The binder covers a small patch on a PepSY domain-containing protein from Ciceribacter, made up of the end of a helix, parts of two strands and the short loops beside them. The binder is a nanobody, and its residues are numbered sequentially along the chain, without an antibody numbering scheme.

Target sequence: MKKTFIASIFALSALGAVAHAEESTSCDVAKDKWMAEDALKAKLTGEGMEVRKIKVENGCYEVYGIDAKGGKVEALYNPETGEQAGTAGAD

Starting nanobody: QVQLVESGGGLVQPGRSLRLSCAASGYDISDHRMAWYRQAPGKQRELVASISSVGVTYYADSVKGRFTISRDNGKNTVYLQMNSLKPEDTAVYYCNVPAFDYWGQGTQVTVSS

Folding the sequences together gives this model.
Amino acid sequence: MKKTFIASIFALSALGAVAHAEESTSCDVAKDKWMAEDALKAKLTGEGMEVRKIKVENGCYEVYGIDAKGGKVEALYNPETGEQAGTAGAD
Amino acid sequence: QVQLVESGGGLVQPGRSLRLSCAASGYDISDHRMAWYRQAPGKQRELVASISSVGVTYYADSVKGRFTISRDNGKNTVYLQMNSLKPEDTAVYYCNVPAFDYWGQGTQVTVSS
């Protein structure tokens, strides 16, 4: 099992994988499956985020932005699906 | 050098409408979320509405269906149309750019008989 913390997708119940505390989120996606950074930006912008910066962190896209309530967002996104994988601040 | 200048406030009777404008200078709003906040005397400032660069909006529950935020990027301006005004809408209204925490000086809206 190559994924790390993708809490909300779950399902996953590999028993011995209960890691706690200082986890690092990793997306573990082969580079040939990565969507373009501009594609992720367009997706998030269409959902209402103001995307300020995207960079690569721990095999994910790390997105810095502003949400609908004006709150600052710093979160990791799966580069294949464009779905949120976790928060970067949890690192 | 960045300025946000609100206008359009005033004294109106309940049930009437006002349209607020926020003109930005020294800063291009086209790629940024713009927001309206308000603050009544003795209360905390609260978010009223915001609009993304592509027109995705958010409204506080207290103003949904009565207020409409819009933008005109060609004029570097954001608007707040306020219909069916109530005394509880009395406040100073501020324009804000959340990404950079830029604020205008505010425009007073007073809704009173």

On the target, the patch runs from T45 at the helix end, past G48, to the charged strand residues E50 and R52, and takes in the turn from I66 to G70. The starting nanobody meets E50 with H32 and R33 of CDR1. Its CDR2 lies over T45, G48, A68 and K69, framework residue L47 also touches K69, and CDR3 reaches R52, I66 and G70.

Every structure and outcome here is computed, and nothing has been measured. Each step makes one or more replacements in the running best, initially the starting nanobody, and is compared with it.

## Step 1: S50I

S50I is predicted to be strongly deleterious. Binder S50, in CDR2, forms a hydrogen bond to the backbone of target A68. Isoleucine has no hydroxyl to make that bond, a plausible reason why the variant has no reliable modelled pose.

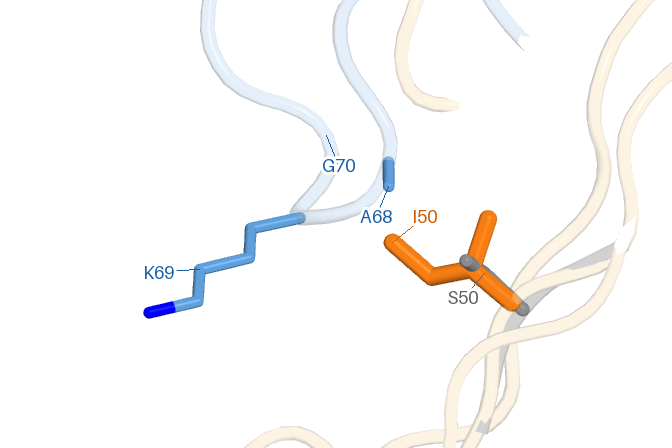
S50I is overlaid on the earlier pose near target A68, K69 and G70, with the old side chain gray, the new one orange and target residues blue. In every panel, a dashed line is a polar contact in that particular model; only those that persist from model to model count as bonds in the text.

## Step 2: S50P

With S50P, the design ranks far worse, and the complex is again uncertain. Proline also lacks the hydroxyl that reaches target A68. Its ring restricts the backbone as well, which could distort this part of CDR2.

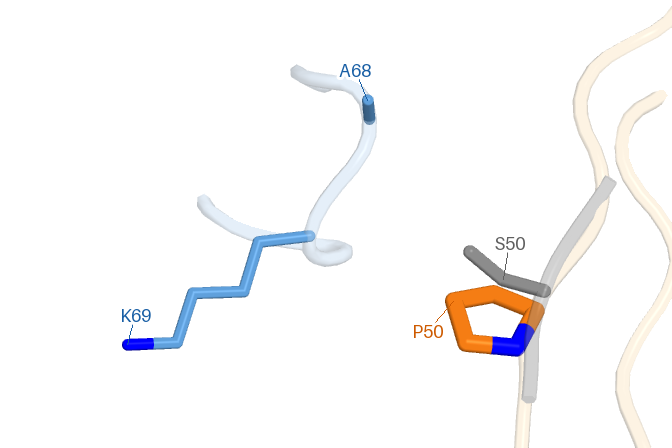
S50P is shown beside target A68 and K69.

## Step 3: S50W

S50W also ranks far worse, with no dependable placement on the target. Tryptophan can donate a hydrogen bond, but from a large ring that is unlikely to fit where serine meets target A68. The binder keeps S50.

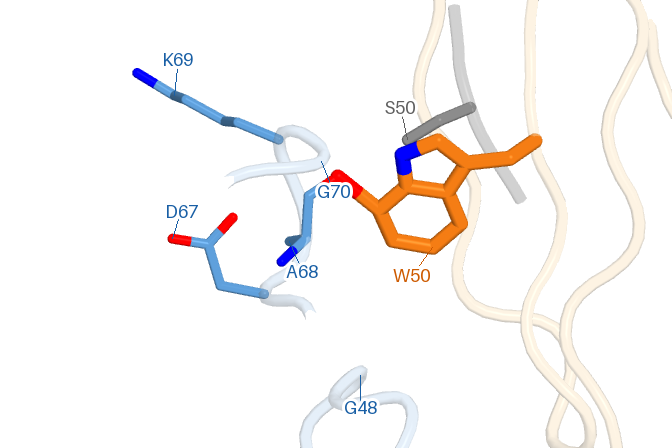
S50W is shown with target G48 and D67 through G70.

## Step 4: R33Y

The CDR1 replacement R33Y is predicted to be highly deleterious. Binder R33 lies against target D67 and A68 and hydrogen-bonds to the backbone at G48, D67 and A68, while its own backbone bonds to target E50. The tyrosine variant gives no trustworthy pose, perhaps because a broad, rigid ring cannot follow the path of a flexible chain.

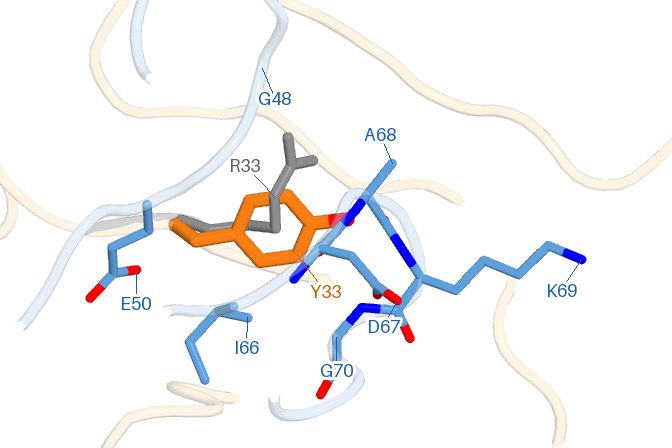
R33Y is overlaid on the earlier pose among target G48, E50 and I66 through G70.

## Step 5: S50T+V56I

S50T+V56I ranks better and becomes the running best. Binder T50 preserves the hydrogen bond to the backbone of target A68 and adds contact with K69, consistent with threonine offering both a hydroxyl and a methyl group. Binder I56, also in CDR2, rests against target G48 as valine did. Glycine leaves its backbone exposed, and a longer side chain may cover it more fully. The replacements arrive together, so neither can take the credit alone.

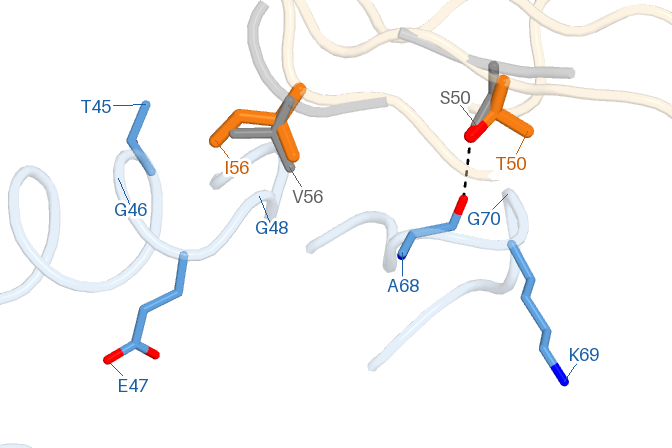
S50T+V56I is shown with target T45 through G48 and A68 through G70.

## Step 6: T50I

T50I ranks far below the new running best and leaves the binding pose unresolved. The comparison is informative because both side chains branch at the beta carbon, but only threonine can hydrogen-bond to target A68. Branching alone seems insufficient, and the position appears to need a small residue with a hydroxyl.

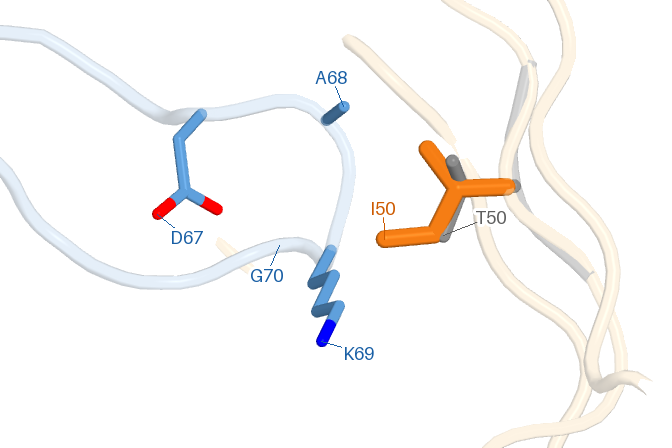
T50I is overlaid on the earlier pose beside target D67 through G70.

## Step 7: Y58K+P98I

Together, Y58K+P98I are predicted to be strongly deleterious. In the running best, Y58 of CDR2 lies against target A68 and K69, and P98 of CDR3 touches target G70. The variant cannot be placed with confidence. Lysine may be repelled by target K69, and losing proline may loosen CDR3, but the two effects cannot be separated.

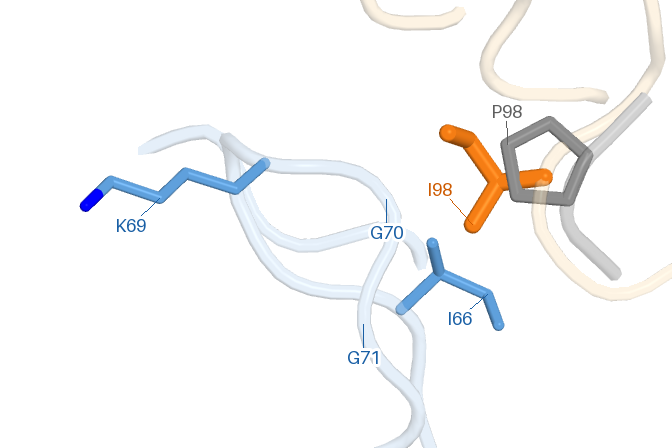
P98I is overlaid on the earlier pose near target I66, K69, G70 and G71.

## Step 8: Y58T

Y58T on its own ranks far worse, with no reliable pose. Threonine retains a hydroxyl but is probably too short to cover target A68 and K69. This suggests that the tyrosine ring matters, as aromatic rings often make good surfaces for the hydrocarbon stem of a lysine.

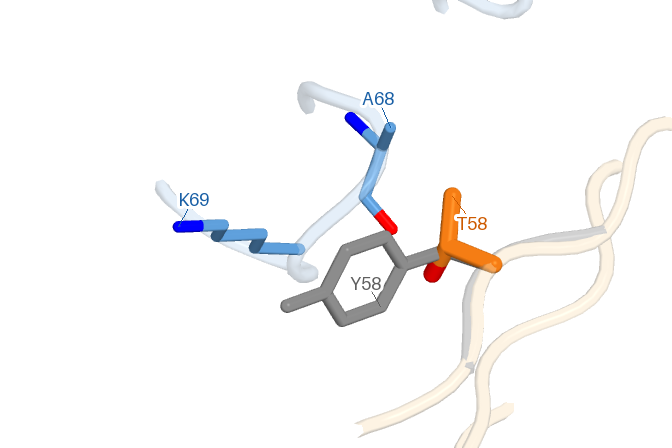
Y58T is overlaid on the earlier pose next to target A68 and K69.

## Step 9: R33K+A99S

The pair R33K+A99S ranks far worse, and no convincing complex emerges. Lysine keeps the charge of binder R33 but lacks the flat guanidinium group that bonds to the target backbone. Serine adds polarity where A99, in CDR3, touches target R52 and the hydrophobic I66. Either change could be responsible.

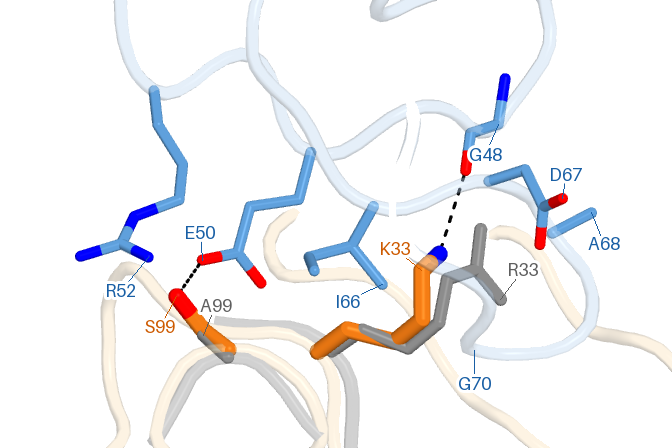
R33K+A99S is shown with target G48, E50, R52, I66, D67, A68 and G70.

## Step 10: Y58L+P98T

Y58L+P98T is predicted to be very deleterious, and its pose is uncertain. Leucine is hydrophobic but offers no flat ring to target A68 and K69, while threonine removes the rigid proline beside target G70. The result fits a need for the ring at binder position 58, though P98T may contribute.

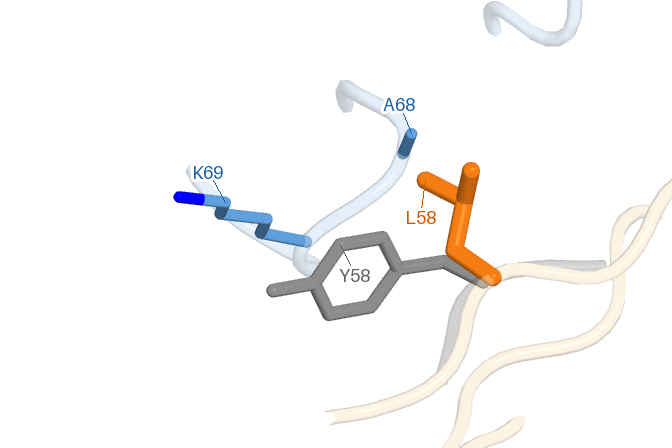
Y58L is overlaid on the earlier pose beside target A68 and K69.

## Step 11: R33Y

R33Y, now tried with T50 and I56 in place, again ranks far worse. As before, the arginine's contacts with target G48, D67 and A68 give way to no dependable pose. The changes in CDR2 do not appear to make room for a ring here.

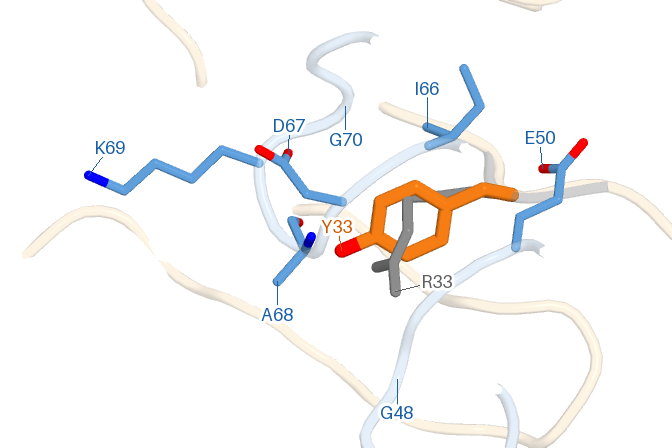
R33Y is overlaid on the earlier pose near target G48, E50 and I66 through G70.

## Step 12: F100W

F100W ranks worse. Binder F100, in CDR3, leans against target R52, and tryptophan does the same. Aromatic rings can pair well with arginine, but the larger ring finds no new partner, and the contacts do not explain the decline.

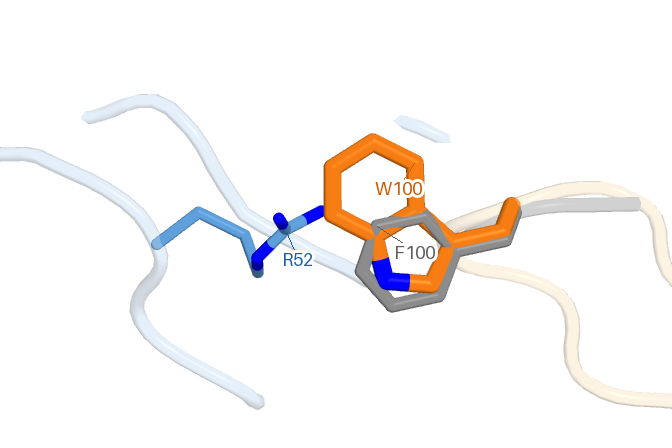
F100W is shown against target R52.

## Step 13: R33V+A99H

R33V+A99H is predicted to be deleterious. Binder V33 keeps the backbone hydrogen bond to target E50 and touches I66, but loses the arginine's bonds to G48, D67 and A68. Binder H99 contacts target R52 and I66, as alanine did.

Elsewhere, binder S52 gains contact with target G48 and P98 with I66, while binder Y58 loses A68 and F100 loses R52. Valine may be too short, or histidine may crowd its neighbour F100, and this pair cannot tell us which.

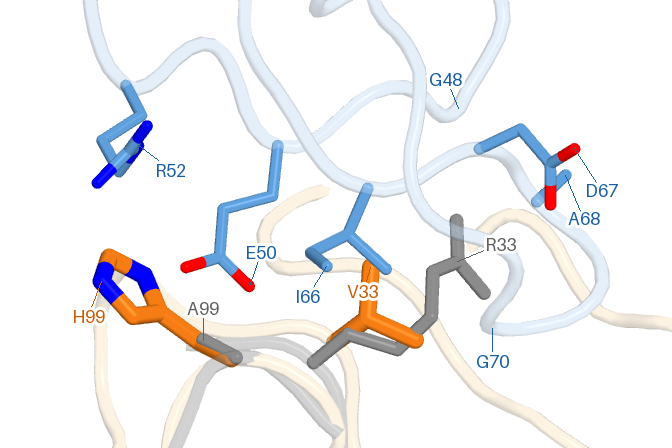
R33V+A99H is shown among target G48, E50, R52, I66, D67, A68 and G70.

## Step 14: Y58E

With Y58E, the design ranks far worse and has no credible pose. Glutamate could in principle form a salt bridge with target K69, but that possibility does not seem to compensate for removing the ring that covers A68 and K69.

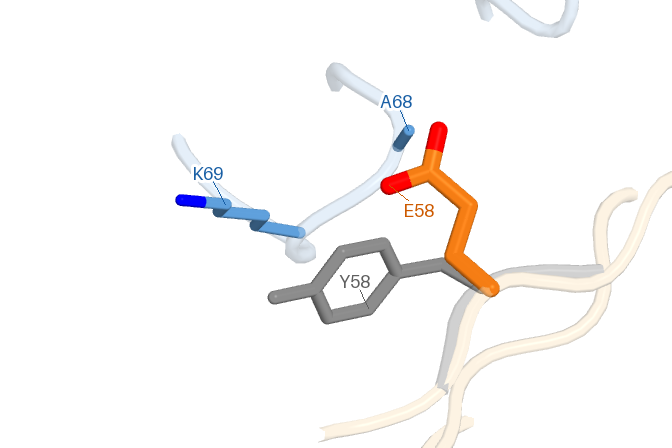
Y58E is overlaid on the earlier pose near target A68 and K69.

## Step 15: R33L

R33L is predicted to be beneficial and joins T50 and I56 in the running best. Binder L33 gives up the arginine's hydrogen bonds to the target backbone, keeps its own backbone bond to E50, and nestles against target I66 and A68. Binder S52 gains contact with target G48, while Y58 loses A68.

The arginine's side-chain bonds are therefore dispensable in the model. Leucine probably suits the nonpolar I66 and A68 and avoids the cost of partly burying a charge. It also reaches further than valine and is less bulky than tyrosine.

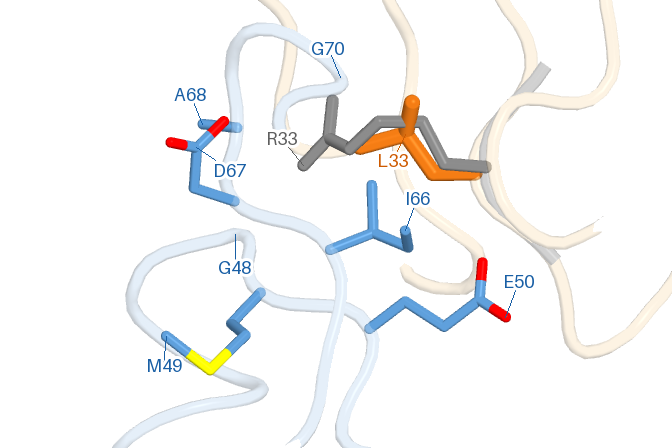
R33L is shown with target G48, M49, E50, I66, D67, A68 and G70.

## Step 16: Y58E

Repeated alongside L33, Y58E is still predicted to be strongly deleterious. Binder Y58 now touches only target K69, yet the glutamate variant again cannot be placed reliably. A residue with few partners can still be hard to replace.

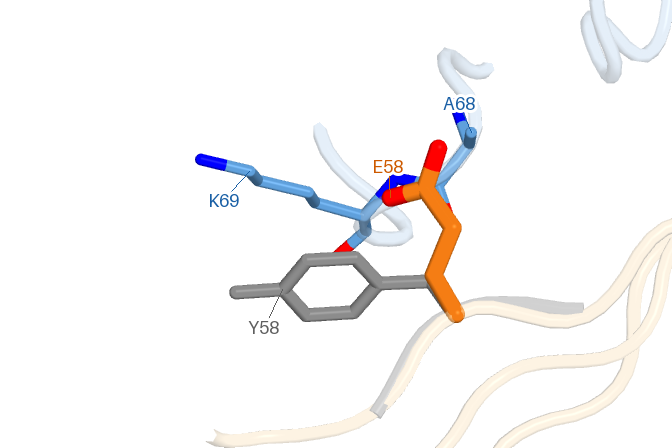
Y58E is overlaid on the earlier pose by target A68 and K69.

## Step 17: F100D

F100D ranks better and is carried forward. Where phenylalanine simply lay against target R52, binder D100 forms a salt bridge with it. Given the result with tryptophan, this arginine seems better served by an opposite charge than by aromatic surface. Target K69 did not reward an acid at binder position 58, so charge pairing has to be judged site by site.

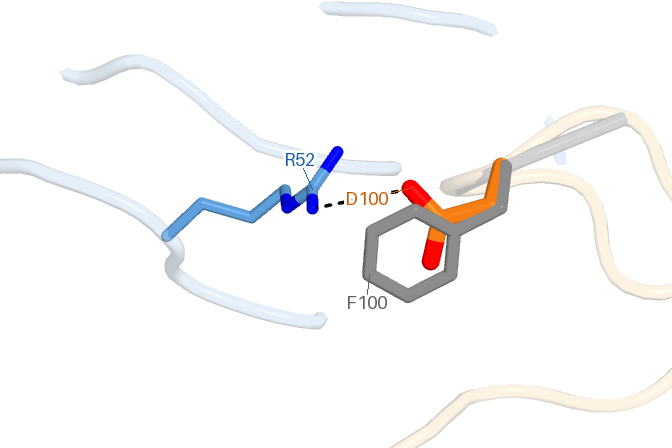
F100D is shown facing target R52.

## Step 18: D28T

D28T is predicted to be neutral, and the running best keeps D28. Neither aspartate nor threonine at this CDR1 position makes a persistent contact with the target, which probably explains why removing the charge matters little.

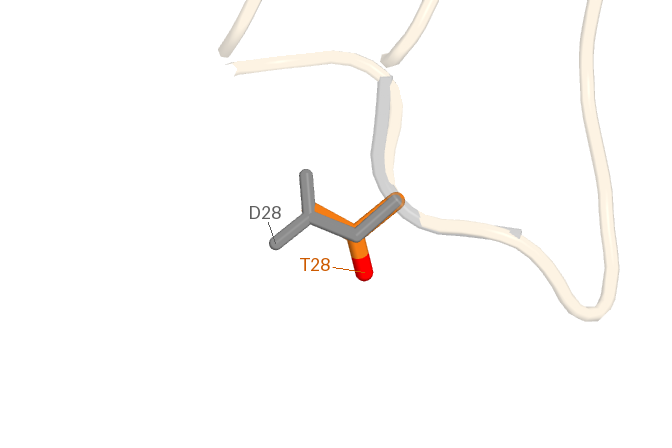
D28T is shown with no target residue close enough to be drawn.

## Step 19: D100E

D100E ranks about the same, so D100 stays. Glutamate is one methylene longer and still forms the salt bridge with target R52. The charge appears to matter more than the exact reach, perhaps because the long arginine side chain can adjust.

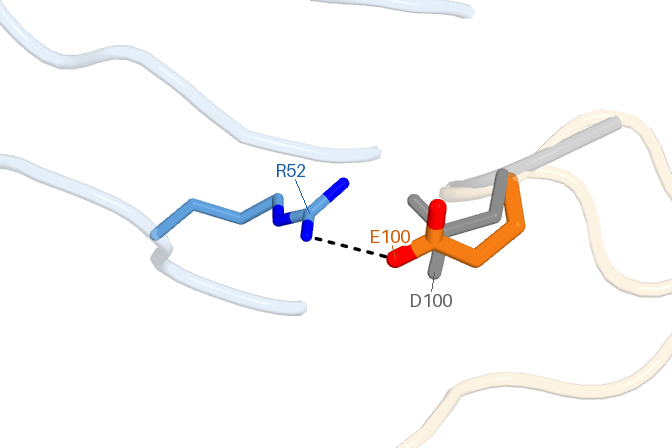
D100E is shown beside target R52.

## What the target wants

The best design overall carries R33L+S50T+V56I+F100D. It ranks far better than the starting nanobody, and its interface is predicted with confidence.

Final nanobody: QVQLVESGGGLVQPGRSLRLSCAASGYDISDHLMAWYRQAPGKQRELVATISSVGITYYADSVKGRFTISRDNGKNTVYLQMNSLKPEDTAVYYCNVPADDYWGQGTQVTVSS

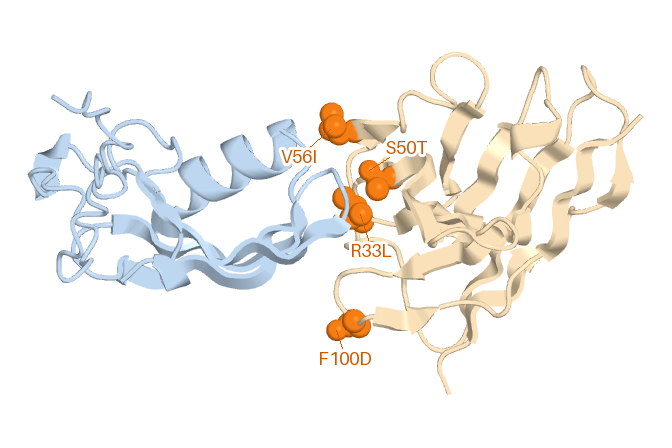
The whole final complex is shown with the target pale blue, the binder pale orange and the side chains of R33L+S50T+V56I+F100D as orange spheres.

The predictions favor a close fit around the target's A68 and K69 turn. Binder position 50 needs a small hydroxyl-bearing residue, threonine or serine, to bond to the A68 backbone. Position 58 favors tyrosine against K69. Position 33 favors the medium-sized, nonpolar leucine beside A68, with its backbone bonded to target E50. Beyond the turn, target R52 prefers an acid at binder position 100, either aspartate or glutamate.

Other contacts complete the modelled interface. Binder H32 hydrogen-bonds to target E50, L47 touches K69, V54 meets T45, and S52 and I56 cover G48. In CDR3, P98 lies against target G70, while A99 contacts I66 and R52 and bonds to the latter through its own backbone. These positions are either untested or changed only in pairs, so their individual preferences remain open.

The predictions argue against isoleucine, proline or tryptophan at binder position 50, tyrosine at 33 and tryptophan at 100. They also argue against giving up the ring of Y58, even for a charge that looks complementary to target K69.